The target is a Sel1 repeat family protein from Alphaproteobacteria. Its binding site is a largely helical surface on which leucine, valine, methionine and phenylalanine side chains lie alongside several acidic residues.

Target sequence: MRNRFVVMLLTSAVALSASFAQAATRSNGPIEMAKVEDPASEMKCLEAFVNSEFDFAHSLCLSLAQQGMPDAQLVTGLMYALGEGTEQNSNLAKLWLKEAVRNGSLEAKEALVDLKLAD

The binder is a helical miniprotein of 67 residues, with the starting sequence: MSKAEKYLKELKKIAEENGDLESLLILVKAITDILELMKENPDADDEDYEKIYKKFKKKLEERRKKQ

Predicted starting complex, target first:
Amino acid sequence: MRNRFVVMLLTSAVALSASFAQAATRSNGPIEMAKVEDPASEMKCLEAFVNSEFDFAHSLCLSLAQQGMPDAQLVTGLMYALGEGTEQNSNLAKLWLKEAVRNGSLEAKEALVDLKLAD
Amino acid sequence: MSKAEKYLKELKKIAEENGDLESLLILVKAITDILELMKENPDADDEDYEKIYKKFKKKLEERRKKQ
Repeated sequence: MRNRFVVMLLTSAVALSASFAQAATRSNGPIEMAKVEDPASEMKCLEAFVNSEFDFAHSLCLSLAQQGMPDAQLVTGLMYALGEGTEQNSNLAKLWLKEAVRNGSLEAKEALVDLKLAD
Repeated sequence: MSKAEKYLKELKKIAEENGDLESLLILVKAITDILELMKENPDADDEDYEKIYKKFKKKLEERRKKQ
């Protein structure tokens, strides 16, 4: 299912990824360069998702989600809800989206409502 | 190129121009809504996709003003 739509997204995404990575590292803190699981890592997770690199996004975002990173938990939950990069699984989607809410993701709270996964 | 692809490309361009994390999160939600609409309603027309586009374009423009 990798058609021209997906290929076009991937090519434009290379330029987009570089722009977002620079903004994240400059705006969020001069002392964070030593941390592996800093905002730059979550930025790569989100960029992979928006670039339709779903297998890579699932692998990276899940790893960061297990470390408690709320934006990675959001994207992981979304991928389980949509069945992108992994088999669709509403229970895992709910689990990760609720964890993202617990860790401060406002976007995950909206997603639970929109996807009909809120209890 | 479908209208959904065109709209998504335009949203990505605006998000790139803003260049910050919040714009990327807005784009994540826009992609999710588009993909969900495609899966839930295969008969969705260009007007349905345009509604998603306008909603998120407005959010991205408002984010730019906060910079």

All structures here are computed, and every gain or loss of binding is a prediction rather than a measurement. In the starting model, the binder's second helix runs along the site, with further contacts from its first helix. Each mutant carries one change and is compared with the parent sequence, meaning the best design up to that point.

The first mutant is L24→Q, in helix 2 of the binder, where the leucine sits among target F20, M43, L46 and V50. This variant is predicted to leave the binder far less able to bind the target. Of those partners, glutamine keeps only M43. Helix 1 also loses its contacts with target L9 and L16, although binder K12 gains a hydrogen bond to target N51. A polar amide is probably a poor substitute for leucine in so hydrophobic a patch.

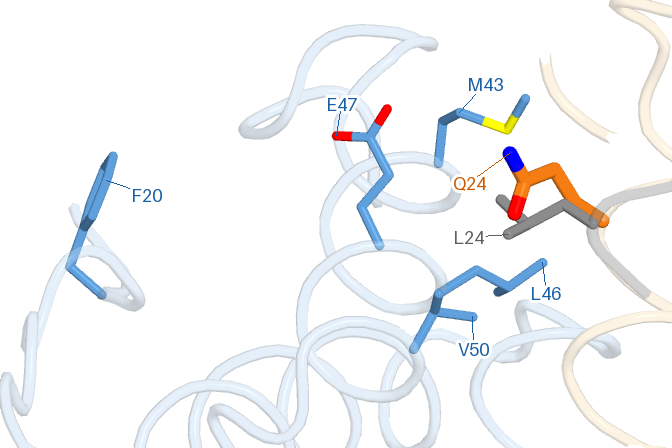
L24→Q beside target F20, M43, L46 and V50, with the old side chain in gray, the new one in orange and target residues in blue. The close-ups each come from a single predicted structure, whose polar contacts are dashed; the text goes by what most predictions agree on, which may be fewer bonds.

V28→A shortens a helix 2 valine that rests against target F49. In the model, the variant looks like a worse binder than the parent sequence. Alanine still touches F49, and new contacts appear elsewhere, including a salt bridge from binder K59 to target E110. However, binder L24 loses target V50, and helix 1 loses target L16. The smaller side chain may let the binder settle into a less snug position.

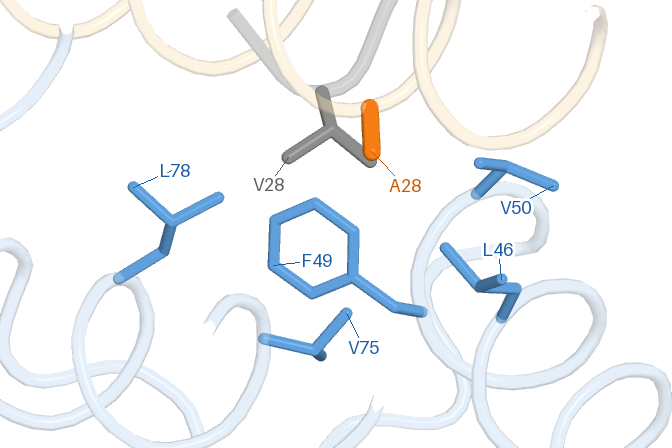
V28→A with target L46, F49, V50, V75 and L78.

One turn further along, T32→F replaces a threonine in contact with target L82. The predicted effect on affinity is detrimental. The ring reaches target L78 and L115 as well as L82, while binder L8 and K12 lose target L9 and L16, respectively. Accommodating the bulky ring may shift the binder, so that a local gain is paid for on helix 1.

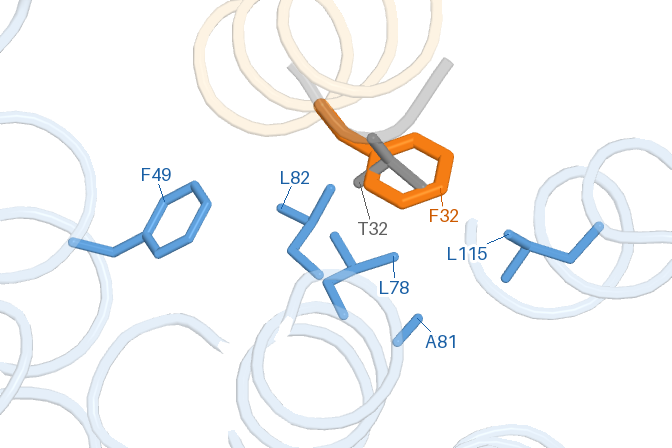
T32→F among target F49, L78, A81, L82 and L115.

E22→D shortens a helix 2 glutamate that lies near the like charge of target E107. With this change, computed affinity holds about level. Aspartate has no persistent contact with the target, and binder L8, K12 and L24 each lose a packing contact. Any relief of repulsion may be offset by those losses.

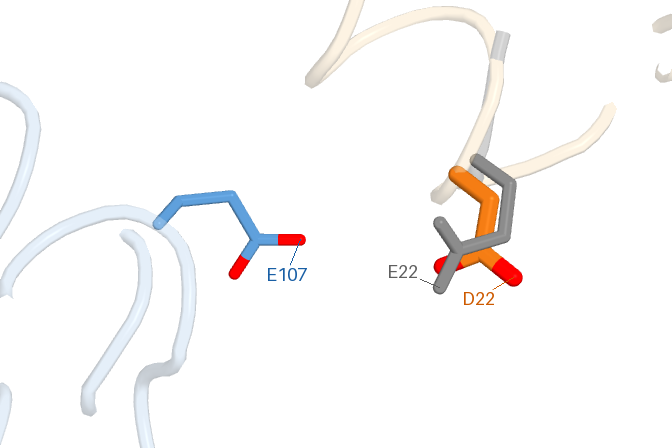
E22→D and target E107.

In helix 1, E5→V replaces a glutamate that leans on target F5. Where this change is made, predicted affinity falls steeply. The mutant cannot be placed on the target with confidence, so there are no contacts to explain the result. One possibility is that valine, which is short, β-branched and less favorable in helices, fits this position poorly.

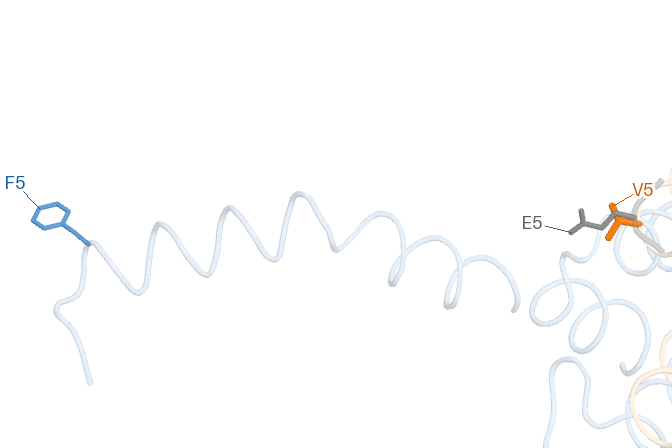
E5→V shown with target F5.

L8→Y exchanges a helix 1 leucine that touches target L9. This variant is expected to leave the binder better able to bind the target. Tyrosine retains the L9 contact and adds a hydrogen bond to the backbone of target V50. Binder V28 also gains target V50 and V75, and binder I34 gains target F5. The ring plausibly preserves hydrophobic packing while its hydroxyl ties helix 1 to another part of the site. Y8 is carried forward in the parent sequence.

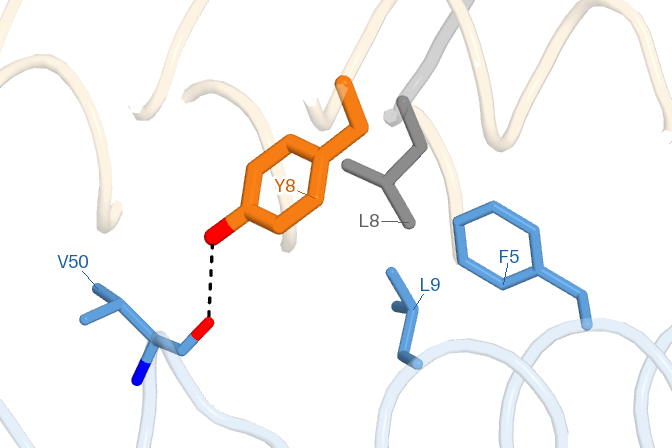
L8→Y with target F5, L9 and V50.

E16→D removes a methylene from a helix 1 glutamate that lies against target L16 and F20 in the current parent sequence. The variant is modelled as a worse binder than its parent. Aspartate makes no lasting contact, and binder K12 also comes away from target L16. Since the charge is unchanged, the likely cause is shorter reach, perhaps together with aspartate's lower helix propensity.

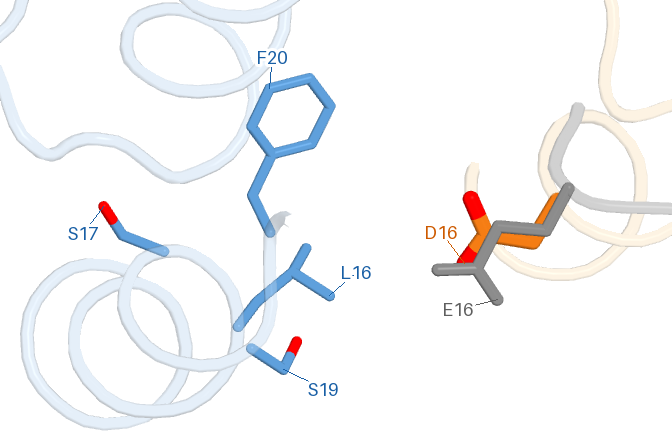
E16→D near target L16, S17, S19 and F20.

L21→R puts a positive charge early in helix 2, where leucine contacts target M43. The computed effect on affinity is beneficial. Arginine keeps that contact and forms salt bridges with target E42 and D71. Its aliphatic stem can apparently stand in for leucine while its guanidinium group pairs with the nearby acids. R21 joins Y8 in the parent sequence.

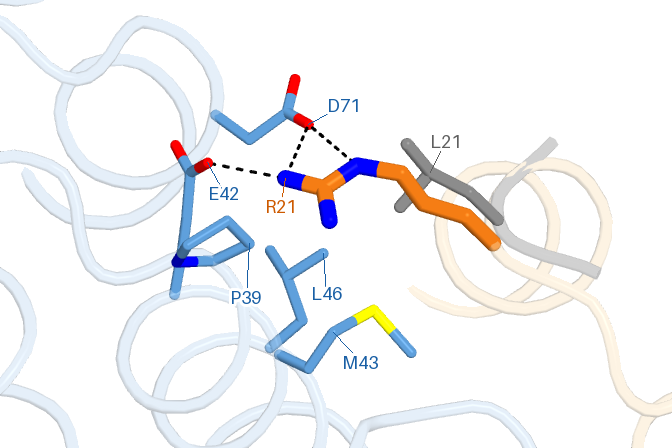
L21→R with target P39, E42, M43, L46 and D71.

K29→Q neutralizes a helix 2 lysine that lies along target E110 and forms a salt bridge with target D114. Following this change, predicted affinity stays about the same, and the lysine is retained. Glutamine only grazes target E107 and E110, and binder L35 loses target E84. The salt bridge seems to contribute little overall, as is common for ion pairs that compete with water.

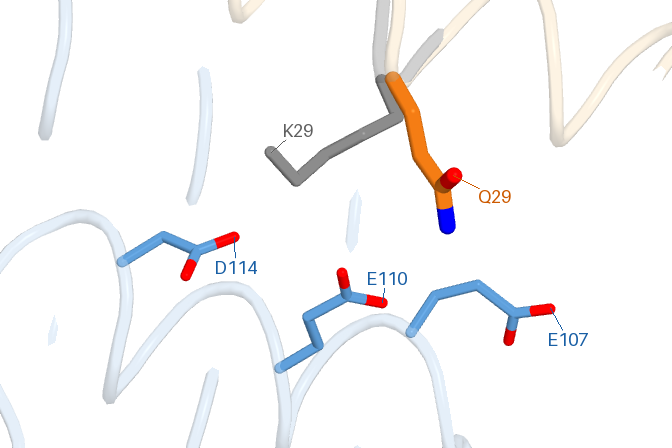
K29→Q beside target E107, E110 and D114.

V28→D places an acid at the binder valine that now contacts target F49, V50 and V75. With aspartate here, modelled affinity drops sharply, and no reliable binding arrangement emerges. The valine's surroundings suggest a reason: a carboxylate would have to shed its water among nonpolar side chains that offer no compensating partner.

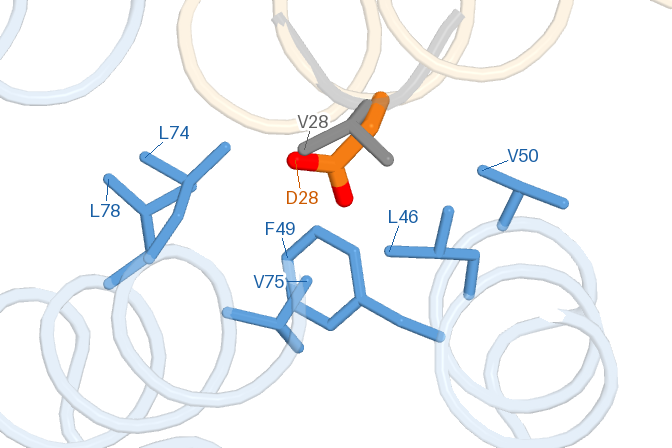
V28→D laid onto the parent's pose, with target L46, F49, V50, L74, V75 and L78.

F56→Y adds a hydroxyl to a helix 3 residue that has no consistent contact with the target. The variant is predicted to leave the binder about as able to bind as before, and is not kept. Tyrosine likewise stays out of the interface, which probably explains the tolerance, although binder K29 no longer rests on target E110.

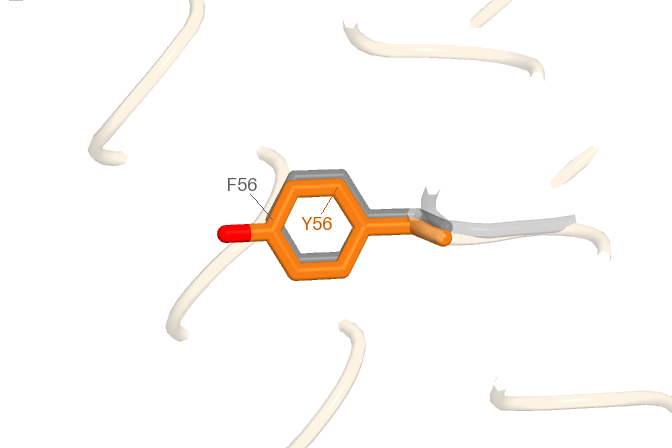
F56→Y, with no target residue near enough to be drawn.

R21→E reverses the charge of the binder arginine that pairs with target E42 and D71 and touches target M43. By prediction, this variant looks like a far worse binder than the parent sequence. Glutamate contacts target M43 and L46 but brings a negative charge close to both acids, and binder K29 loses its packing against target E110. Taken with L21→R, this suggests that charge governs the position, with positive preferred to neutral and negative strongly disfavored.

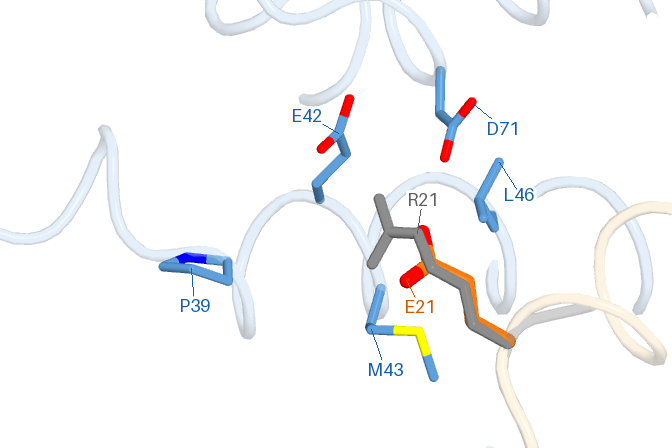
R21→E with target E42, M43, L46 and D71.

Late in helix 2, M38→W enlarges a methionine that meets target R2 and F5. The expected effect on affinity is unfavorable. Tryptophan keeps both partners and adds target M1. Binder K39 gains a hydrogen bond to the backbone of target L82 and a salt bridge with target E84, while binder L35 loses its contact with E84. These mostly added contacts do not explain the decline.

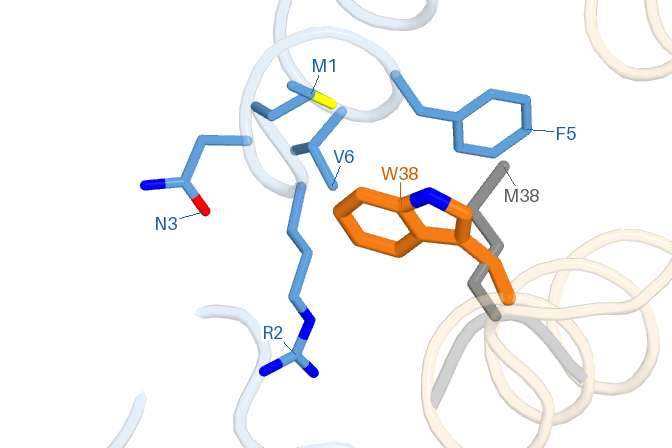
M38→W near target M1, R2, N3, F5 and V6.

K59→N alters a helix 3 lysine that only brushes target E110. As a result, predicted affinity decreases. Asparagine has no stable target contact, and the other contacts are unchanged. So faint an interaction explains little, though the lysine may provide longer-range attraction to the acidic surface, or support the helix better than asparagine does.

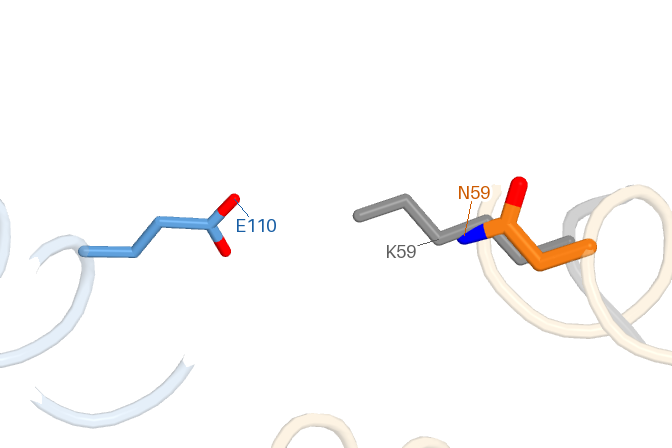
K59→N and target E110.

E5→M returns to the helix 1 glutamate, which in this parent sequence touches target F5 and M8. Where methionine is introduced, computed affinity declines. The new side chain keeps M8 but loses F5. Methionine is well suited to helices, so helix propensity alone cannot account for both this mutant and E5→V. Glutamate's charge or its particular fit against the target may matter.

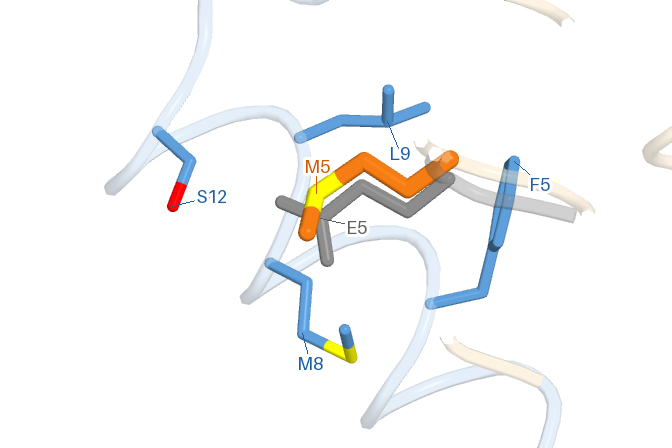
E5→M with target F5, M8, L9 and S12.

E36→Q converts a helix 2 glutamate resting on target L115 to its amide. The variant is expected to leave the binder about equally able to bind the target, and the parent sequence stands. Glutamine makes the same contact, which suggests that side-chain shape matters more here than charge.

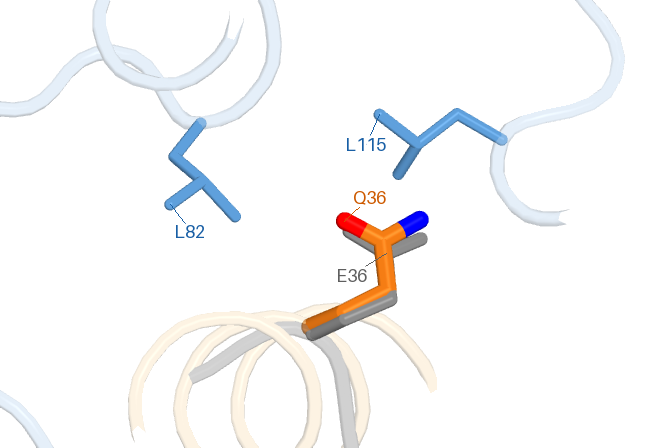
E36→Q beside target L82 and L115.

T32→A trims the binder threonine that contacts target L82. In the prediction, this variant looks like a weaker binder than the parent sequence. Alanine touches target L78 instead, and neighboring contacts rearrange. Binder K29, I31 and K39 gain target A111, V50 and L82, respectively, while binder V28, L35 and M38 lose target V50, E84 and R2. With phenylalanine also disfavored, an intermediate size may seat helix 2 best.

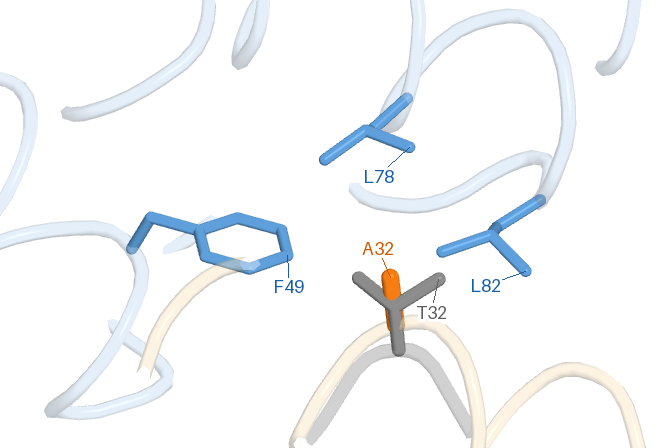
T32→A with target F49, L78 and L82.

The best design overall combines L8→Y and L21→R. It is predicted to bind far better than the starting design, and its interface is modelled with confidence.

Final sequence: MSKAEKYYKELKKIAEENGDRESLLILVKAITDILELMKENPDADDEDYEKIYKKFKKKLEERRKKQ

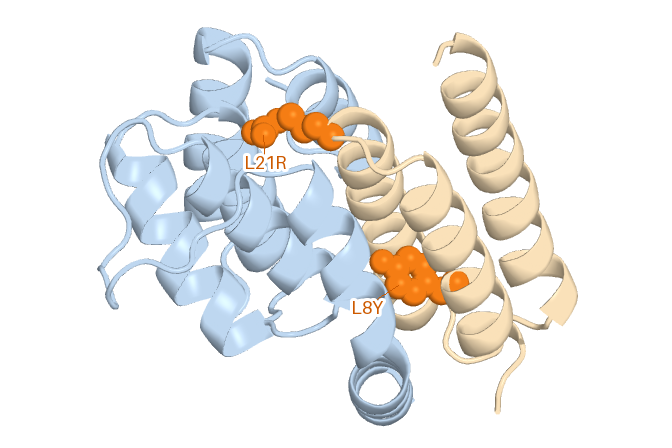
The whole final complex, with the target in pale blue, the binder in pale orange and the side chains that differ from the start as orange spheres.

The predictions favor a binder whose second helix presents a closely fitted nonpolar face to the target. Binder L24 lies among target F20, M43, L46 and V50, and binder V28 among target F49, V50 and V75, with the modestly sized binder T32 against target L82. Around this core, the models favor side chains that keep their packing while adding a polar interaction: tyrosine at binder position 8, bonding to the backbone of target V50, and arginine at position 21, pairing with target E42 and D71. They also favor retaining the binder's glutamates at 5 and 16, methionine at 38 and lysine at 59, whereas positions 22, 29, 36 and 56 tolerate the mild changes tried.

The largest predicted penalties come from a polar side chain at binder position 24, an acid at 21 or 28, and valine at 5. Shortening residue 16, 28 or 32 is also disfavored, as is a large aromatic ring at 32 or 38, even though such a ring touches more of the target.